Biochemist: The target is the hydrogenase maturation factor HypA from a Thermoprotei archaeon: MHEWALAKSIVDTVLEVAKERSVKSVEEVIIVVGEISQIDLDILRLALKELSKGTIAERASFILREEEAVFKCNSCDKTWSFREVKNKLVSELGEDNPIHFVPDLVYALVRCPYCGSPDFELLRGRGVWIESIRGVK

The starting design is a 75-residue minibinder: DDEEFSRAIKELFDKYEELIKAVKEGSGKSEEEILEEFKDVFDELFKKVSEKFQKYLKSAYLDLKDFLEEVMENN

Predicted starting complex, target first:
Amino acid sequence: MHEWALAKSIVDTVLEVAKERSVKSVEEVIIVVGEISQIDLDILRLALKELSKGTIAERASFILREEEAVFKCNSCDKTWSFREVKNKLVSELGEDNPIHFVPDLVYALVRCPYCGSPDFELLRGRGVWIESIRGVK
Amino acid sequence: DDEEFSRAIKELFDKYEELIKAVKEGSGKSEEEILEEFKDVFDELFKKVSEKFQKYLKSAYLDLKDFLEEVMENN
């Protein structure tokens, strides 16, 4: 996922919501960023600042919060966190674990820690979304 | 310096939007011509911004180039 395109989409959405709700000035935008989203937060933060200039969101505080990745096994119905699996992978493969650099590899390298099934789904921690927008009407 | 970067970002996005419109309206330009126009603008802006901001400008260029290619592929 590309930080500048994402930031553009976020700012456009913030402005659309603000227009719909008659907000005159946006003060705070809380953005949740999934742990395995492959987003450079420093770039995203700079992009949000640059792309909001000249808009009613120019003065907004963009707060980025990281969300833990959580999976659900489709075979045994149990849930587990990426951090549980990540710790085991580091223990077995060392800190050069490629999942740290390319989180999408989780589906290739990881199995359900309870039953060994490769059939699992991500419940949360991959996406990026706007949690809240606050402003002055 | 910081204002040069902000201006460069604005100009880069303005050019991107111009090229997107040209693709959707059927300007007659080839994919190669469109990508070359975009690269030429990036190259000029890259020279104007300080080294501190060059990596950020390049990241924006690459992101927008990818989306421009996707639009051309689907159009």

Where do they meet?

Structural biologist: Nothing here has been assayed; the structures and all effects on binding are predictions. The site centres on target Trp4. Binder Phe5, Ile9 and Phe13 in helix 1 pack against it, as do Ala60 and Asp63 in helix 3, while Ser59 hydrogen-bonds to it. Around it lie target His2, Glu3, Ala5, Lys8, Ile43, Leu46, Glu50, Leu51 and Lys53. Each candidate mutates the best binder so far, the incumbent, and is compared with it.

Biochemist: If Tyr56Ile/Asp63Asn/Asp66His were made, would binding suffer?

Structural biologist: Yes, predicted binding suffers badly, and no reliable complex emerges. In the incumbent, Tyr56 covers target Ile43 and Leu46, Asp63 hydrogen-bonds to the backbone of target Glu3 and Trp4, and Asp66 to target His2. All that is disturbed together, so no single mutation can be blamed.

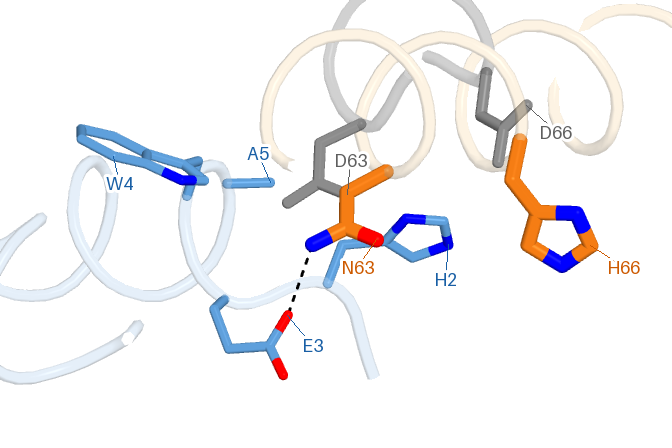
Asp63Asn and Asp66His near target His2, Glu3 and Trp4, with old side chains gray, new ones orange and target residues blue. Here and below, any dashes link polar atoms that lie close in one sampled model; some don't hold up in repeat predictions, and the text doesn't count them.

Biochemist: What happens when the binder carries Phe5Arg/Ala60Met?

Structural biologist: Predicted binding deteriorates sharply, leaving the placement uncertain. Phe5 lies against target Trp4, Leu46 and Glu50. Arginine might pair with that glutamate but gives up the aromatic ring, and methionine may crowd Trp4 where a small alanine fits.

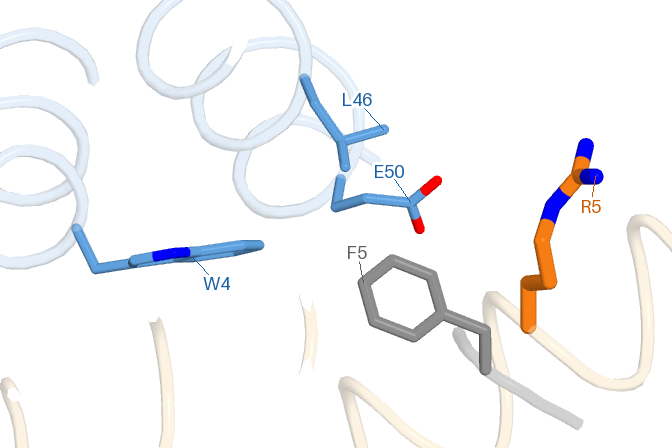
Phe5Arg beside target Trp4, Leu46 and Glu50.

Biochemist: Claim: Ser59Tyr/Ala60Met/Asp63His and the incumbent bind about equally. True or false?

Structural biologist: False; the candidate is predicted to bind far worse, with no dependable docking. All these positions touch target Trp4, and each gains bulk. I suspect crowding, along with loss of the hydrogen bonds from Ser59 and Asp63.

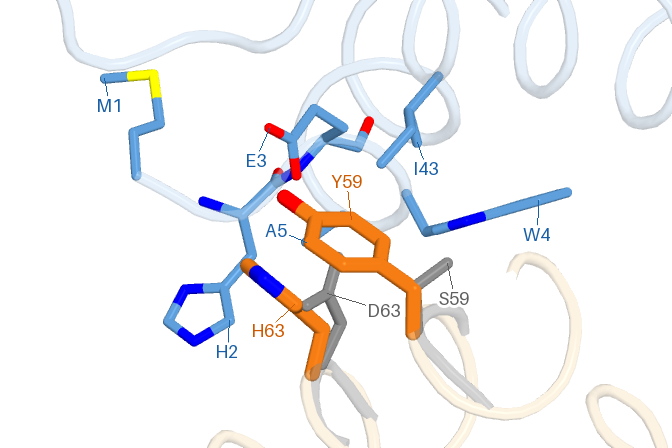
Asp63His and Ser59Tyr, overlaid on the earlier pose, near target Glu3, Trp4 and Ile43.

Biochemist: How would binding shift with Ile9Leu/Asp66Val/Phe67Tyr?

Structural biologist: It is expected to weaken greatly, and the arrangement becomes unclear. Valine cannot reproduce Asp66's hydrogen bond to target His2. Leucine reshapes the contact with target Trp4, and tyrosine adds a hydroxyl to the ring resting on target His2 and Ala5. Any of these could matter.

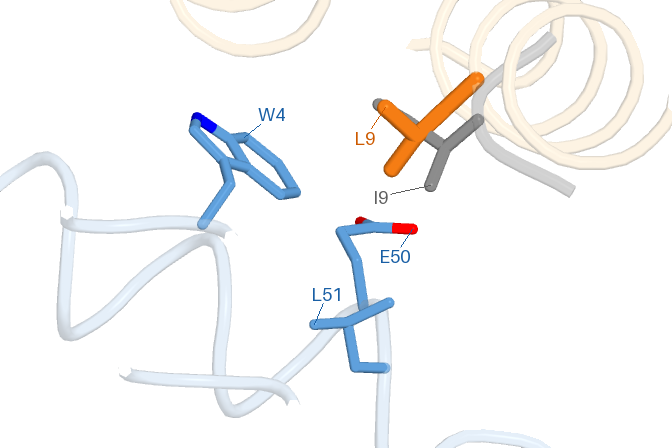
Ile9Leu near target Trp4, Glu50 and Leu51.

Biochemist: Is binding preserved, improved or reduced following Phe5Val/Ile9Phe/Asp63His?

Structural biologist: Greatly reduced in the prediction, which finds no convincing fit. Shrinking position 5 while enlarging position 9 remoulds the surface against target Trp4, and histidine may be unable to reproduce Asp63's bonds to the target backbone.

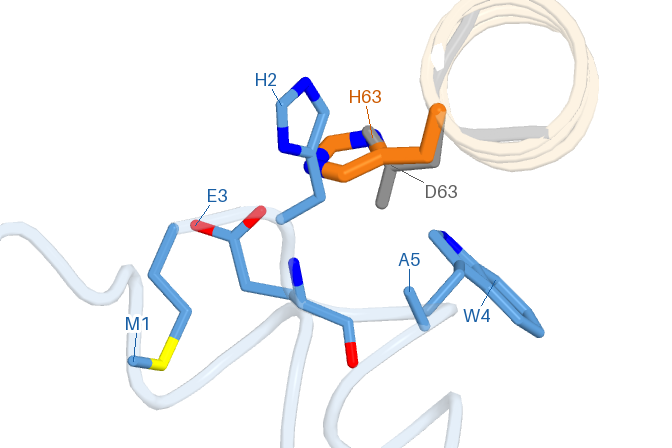
Asp63His, overlaid on the earlier pose, near target His2, Glu3 and Trp4.

Biochemist: Would binding suffer with Ser6Asp/Phe13Tyr/Asp63Asn?

Structural biologist: Yes, severely, by prediction; the binder has no clear placement. Ser6 hydrogen-bonds to target Glu50 and Lys53, and aspartate could repel the former. Tyrosine brings a polar group to Phe13's contact with target Trp4 and Leu51. Asn63 removes a charge near target Glu3, but any benefit is invisible here.

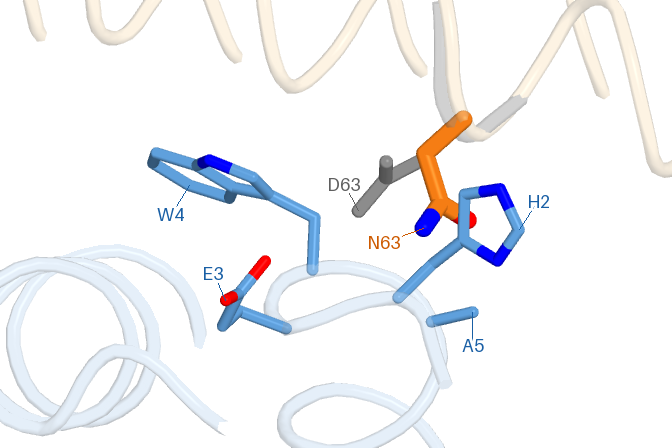
Asp63Asn, overlaid on the earlier pose, near target His2, Glu3 and Trp4.

Biochemist: What happens with Glu31Lys/Ser59Gln/Asp63Gln?

Structural biologist: Predicted binding improves, and this becomes the incumbent. Gln59 keeps the hydrogen bond to target Trp4 and also packs against it and target Ile43. Asp63 held a negative charge close to target Glu3; neutral Gln63 hydrogen-bonds to that residue instead, retains the backbone bonds and reaches the backbone of target Met1. Elsewhere, binder Glu17 forms a salt bridge with target Lys8, though close to target Asp12, and Phe5 loses touch with target Leu46.

Position 31, in helix 2, has no steady target contact before or after. The glutamines' reach and neutrality plausibly explain the gain, but no mutation is isolated.

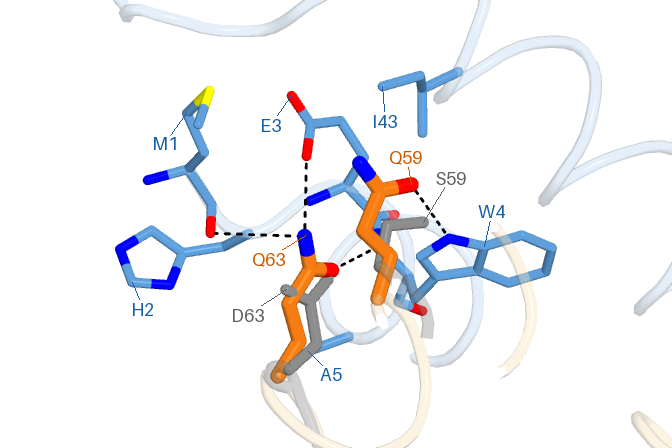
Asp63Gln and Ser59Gln near target Met1, Glu3, Trp4 and Ile43.

Biochemist: Claim: Arg7Gln/Glu17Asp/Gln59Gly binds about as well as this incumbent. True or false?

Structural biologist: False; it is predicted to bind worse. Gly59 only grazes target Trp4, losing the hydrogen bond and the packing on target Ile43. Asp17 keeps the salt bridge to target Lys8, whose packing passes to binder Tyr16. Binder Asp1 comes near the like-charged target Glu50, while position 7 stays off the interface. The missing glutamine seems the likeliest cause.

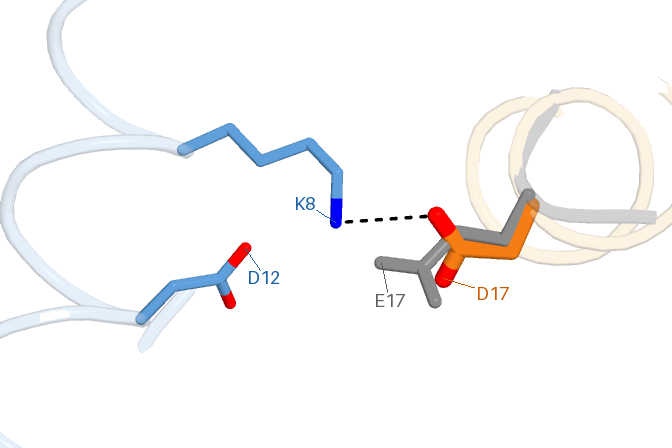
Glu17Asp near target Lys8 and Asp12.

Biochemist: How would binding shift with Glu17Pro/Ala60Gly?

Structural biologist: The computed binding weakens drastically, without a trustworthy complex. Proline cannot form the salt bridge to target Lys8, and glycine removes the methyl group touching target Trp4. Both also tend to destabilize helices, which may compound the loss.

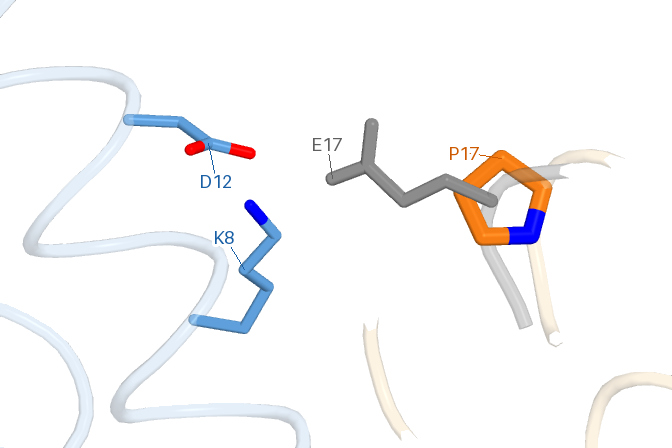
Glu17Pro near target Lys8 and Asp12.

Biochemist: Is binding preserved, improved or reduced after Ile9Val/Gln59Lys/Ala60Gly?

Structural biologist: Much reduced, the prediction says, and the docking is unresolved. Valine and glycine each trim a side chain that packs on target Trp4, perhaps leaving gaps. Lysine replaces Gln59's neutral amide with a charge beside that ring and target Ile43.

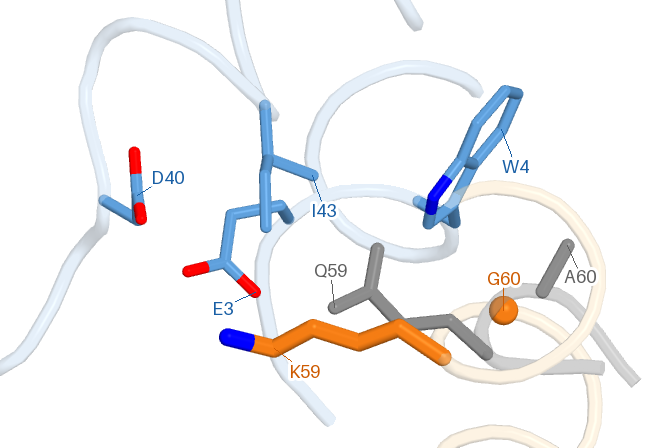
Gln59Lys and Ala60Gly near target Trp4, Asp40 and Ile43.

Biochemist: If Phe13Trp/Gln63Glu were made, would binding suffer?

Structural biologist: Yes, predicted binding falls a long way, although the complex still forms in the model. Trp13 touches target Trp4, Lys8 and Leu51, as Phe13 does. Glu63 still bonds to the target backbone, gaining Ala5 and losing Met1, but its hydrogen bond to the Glu3 side chain gives way to neighbouring negative charges. Binder Glu17 also loses its salt bridge to target Lys8. Those losses appear to outweigh some added packing by Phe5 and Phe67, though the larger Trp13 may share the blame.

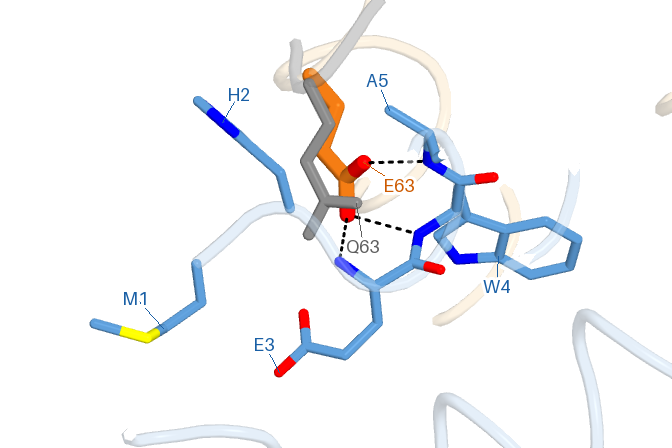
Gln63Glu near target Met1, Glu3, Trp4 and Ala5.

Biochemist: What happens when the binder carries Phe13Leu/Gln63Tyr?

Structural biologist: Binding is predicted to deteriorate steeply, with no settled orientation. Leucine offers less surface to target Trp4, Lys8 and Leu51. Tyrosine's rigid ring probably cannot mimic Gln63's amide, which both donates and accepts hydrogen bonds at the target's N-terminus.

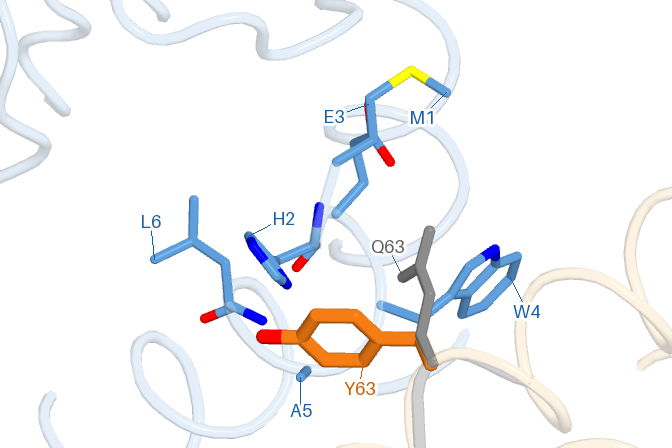
Gln63Tyr, overlaid on the earlier pose, near target Met1, Glu3 and Trp4.

Biochemist: Claim: Phe5Tyr/Tyr56Phe/Gln63Met and the incumbent bind about equally. True or false?

Structural biologist: False; modelled binding is far worse and the placement doubtful. The aromatic swaps add a hydroxyl near target Trp4 and Glu50 and remove one near target Leu46. Methionine resembles glutamine in size but lacks its amide, making the lost hydrogen bonds my main suspect.

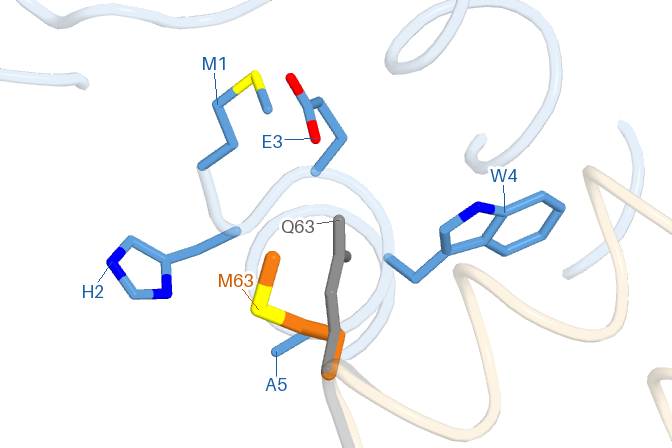
Gln63Met, overlaid on the earlier pose, near target Met1, Glu3 and Trp4.

Biochemist: How would binding shift with Glu17His/Gln59His?

Structural biologist: It is expected to weaken dramatically, with no credible docking. Histidine lacks the negative charge that pairs position 17 with target Lys8. At 59, its ring may not combine hydrogen bonding to target Trp4 with packing on target Ile43 as flexible glutamine does.

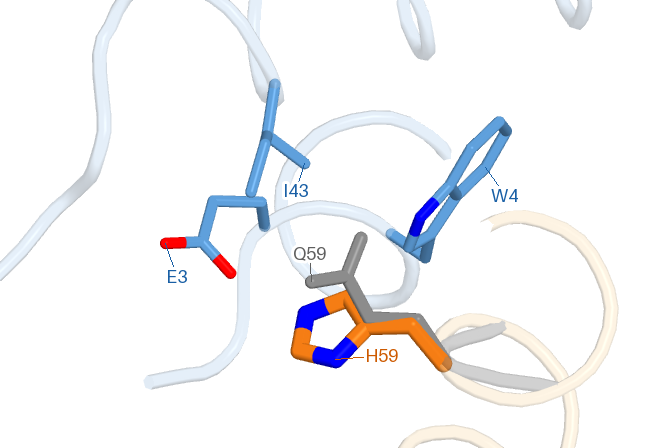
Gln59His, overlaid on the earlier pose, near target Glu3, Trp4 and Ile43.

Biochemist: Is binding preserved, improved or reduced following Ile9Val/Phe13Ile/Gln59Asn?

Structural biologist: Heavily reduced in the model, which cannot place the binder reliably. Each mutation keeps the residue's broad character but shrinks a side chain touching target Trp4. Together they may leave its ring too loosely held.

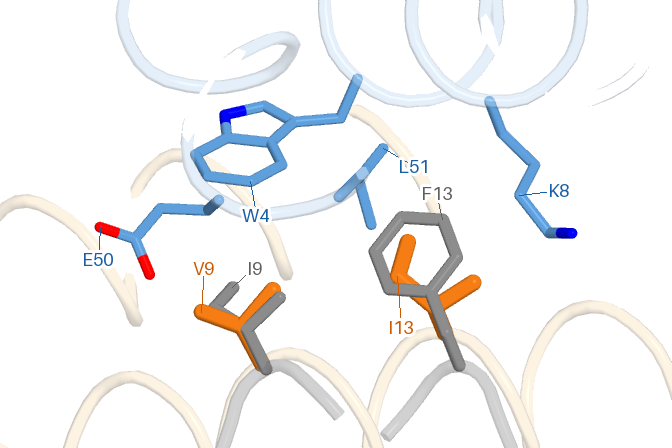
Phe13Ile and Ile9Val near target Trp4, Lys8 and Leu51.

Biochemist: Would binding suffer with Glu17Asp/Ala60Arg?

Structural biologist: Yes, predicted binding collapses, and no clear complex remains. Asp17 has already proved able to pair with target Lys8 in a model, so suspicion falls on arginine, long and charged, replacing a small alanine against target Trp4.

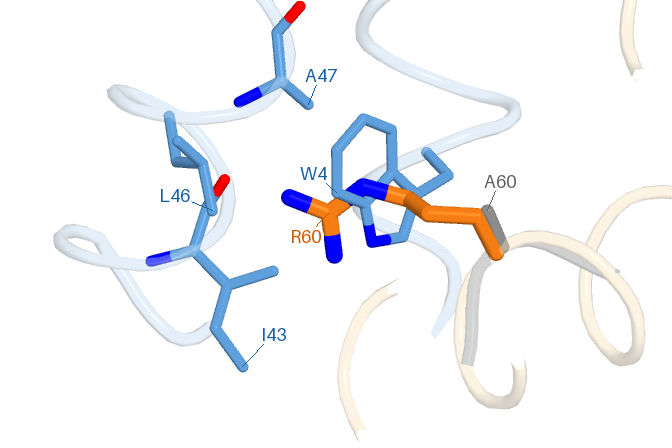
Ala60Arg, overlaid on the earlier pose, near target Trp4, Ile43 and Leu46.

Biochemist: What happens with Phe5Arg/Gln59Ile/Gln63Tyr?

Structural biologist: Predicted binding deteriorates enormously, and the fit is undetermined. Isoleucine cannot make Gln59's side-chain hydrogen bond to target Trp4, tyrosine removes the amide beside target Glu3, and arginine replaces a ring packed on Trp4. Their shares cannot be separated.

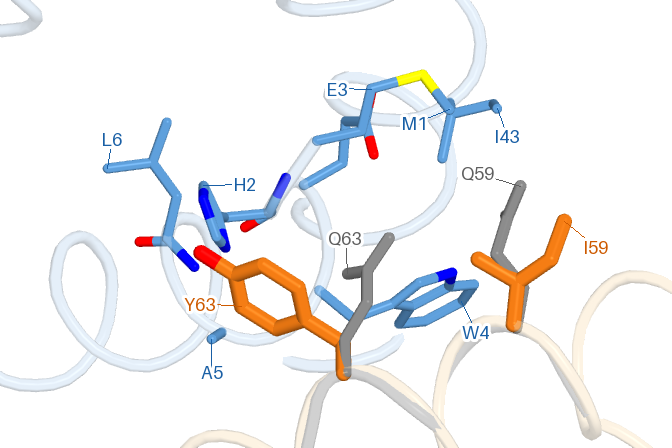
Gln63Tyr and Gln59Ile, overlaid on the earlier pose, near target Glu3, Trp4 and Ile43.

Biochemist: Claim: Ser6Arg/Phe13Gln/Ala60Phe binds about as well as the incumbent. True or false?

Structural biologist: False; it is computed to bind far worse, without a persuasive docking. Arginine might attract target Glu50 but repel target Lys53, both partners of Ser6. Glutamine makes Phe13's hydrophobic contact polar, and phenylalanine at 60 probably crowds target Trp4.

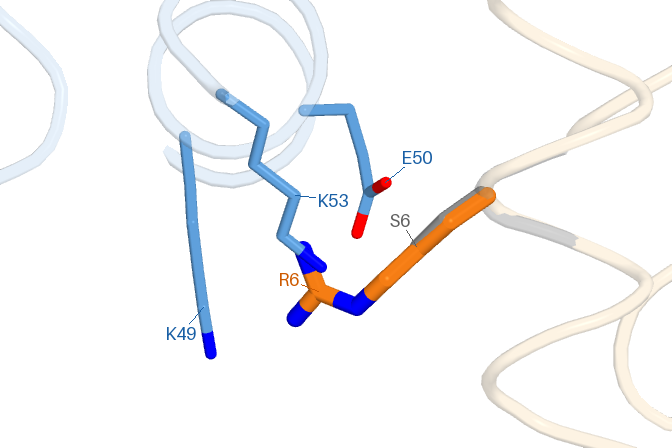
Ser6Arg, overlaid on the earlier pose, near target Lys49, Glu50 and Lys53.

Biochemist: How would binding shift if the binder took on Asp14Gly/Glu17Asp?

Structural biologist: It is predicted to strengthen, and this candidate replaces the incumbent. The shorter Asp17 keeps the salt bridge to target Lys8 and no longer sits close to target Asp12. It stops packing on Lys8, but binder Tyr16 takes that over. Reduced repulsion may help, and the earlier Asp17 candidates may have been held back by their other mutations. Position 14 has no steady target contact either way, so contacts cannot explain any contribution from glycine.

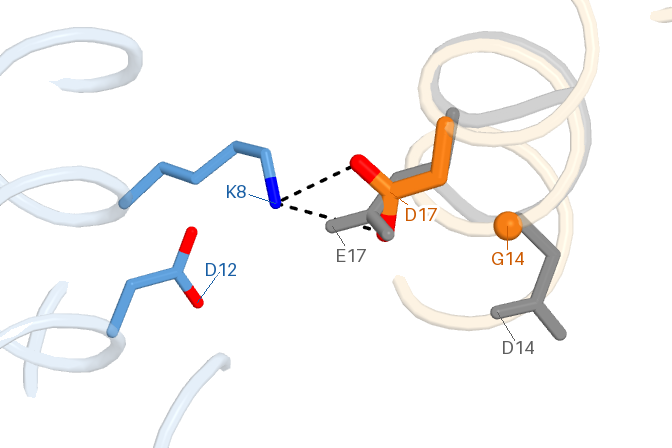
Glu17Asp and Asp14Gly near target Lys8 and Asp12.

Biochemist: Which design is best overall?

Structural biologist: That one, carrying Asp14Gly/Glu17Asp/Glu31Lys/Ser59Gln/Asp63Gln. It has a confidently modelled interface and is predicted to bind far better than the start. Its sequence is: DDEEFSRAIKELFGKYDELIKAVKEGSGKSKEEILEEFKDVFDELFKKVSEKFQKYLKQAYLQLKDFLEEVMENN

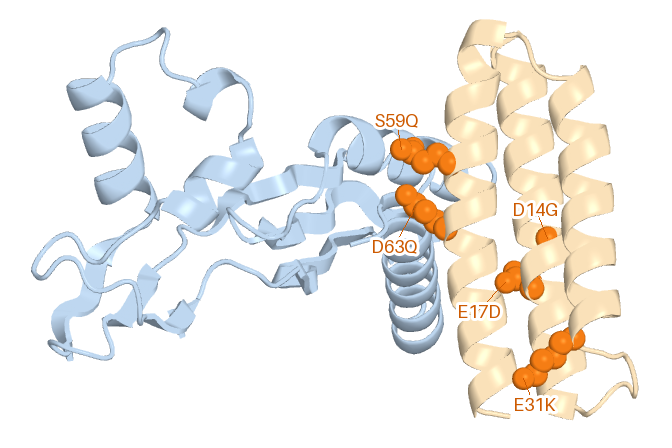
The final complex, with the target pale blue, the binder pale orange and side chains that differ from the start as orange spheres.

Biochemist: So what does this target want from a binder?

Structural biologist: The predictions favor a close fit around target Trp4: aromatic Phe5 and Phe13, aliphatic Ile9 and small Ala60. They favor long, neutral amides at binder positions 59 and 63, the first bridging target Trp4 and Ile43, the second bonding to target Glu3 and the nearby backbone. A short acidic side chain at 17 suits target Lys8, with binder Tyr16 packed alongside.

At the edges, the best design has Ser6 bonded to target Glu50 and Lys53, Lys10 to the Lys53 backbone, and Asp66 to target His2. Tyr56 covers target Leu46, and Phe67 covers target His2 and Ala5.

Because mutations always came in groups, these preferences remain inferences. The predictions argue against bulk or glycine at 60, shrinking the side chains around target Trp4, losing the hydrogen bonds at 59 and 63, and placing negative charge close to target Glu3 or Asp12.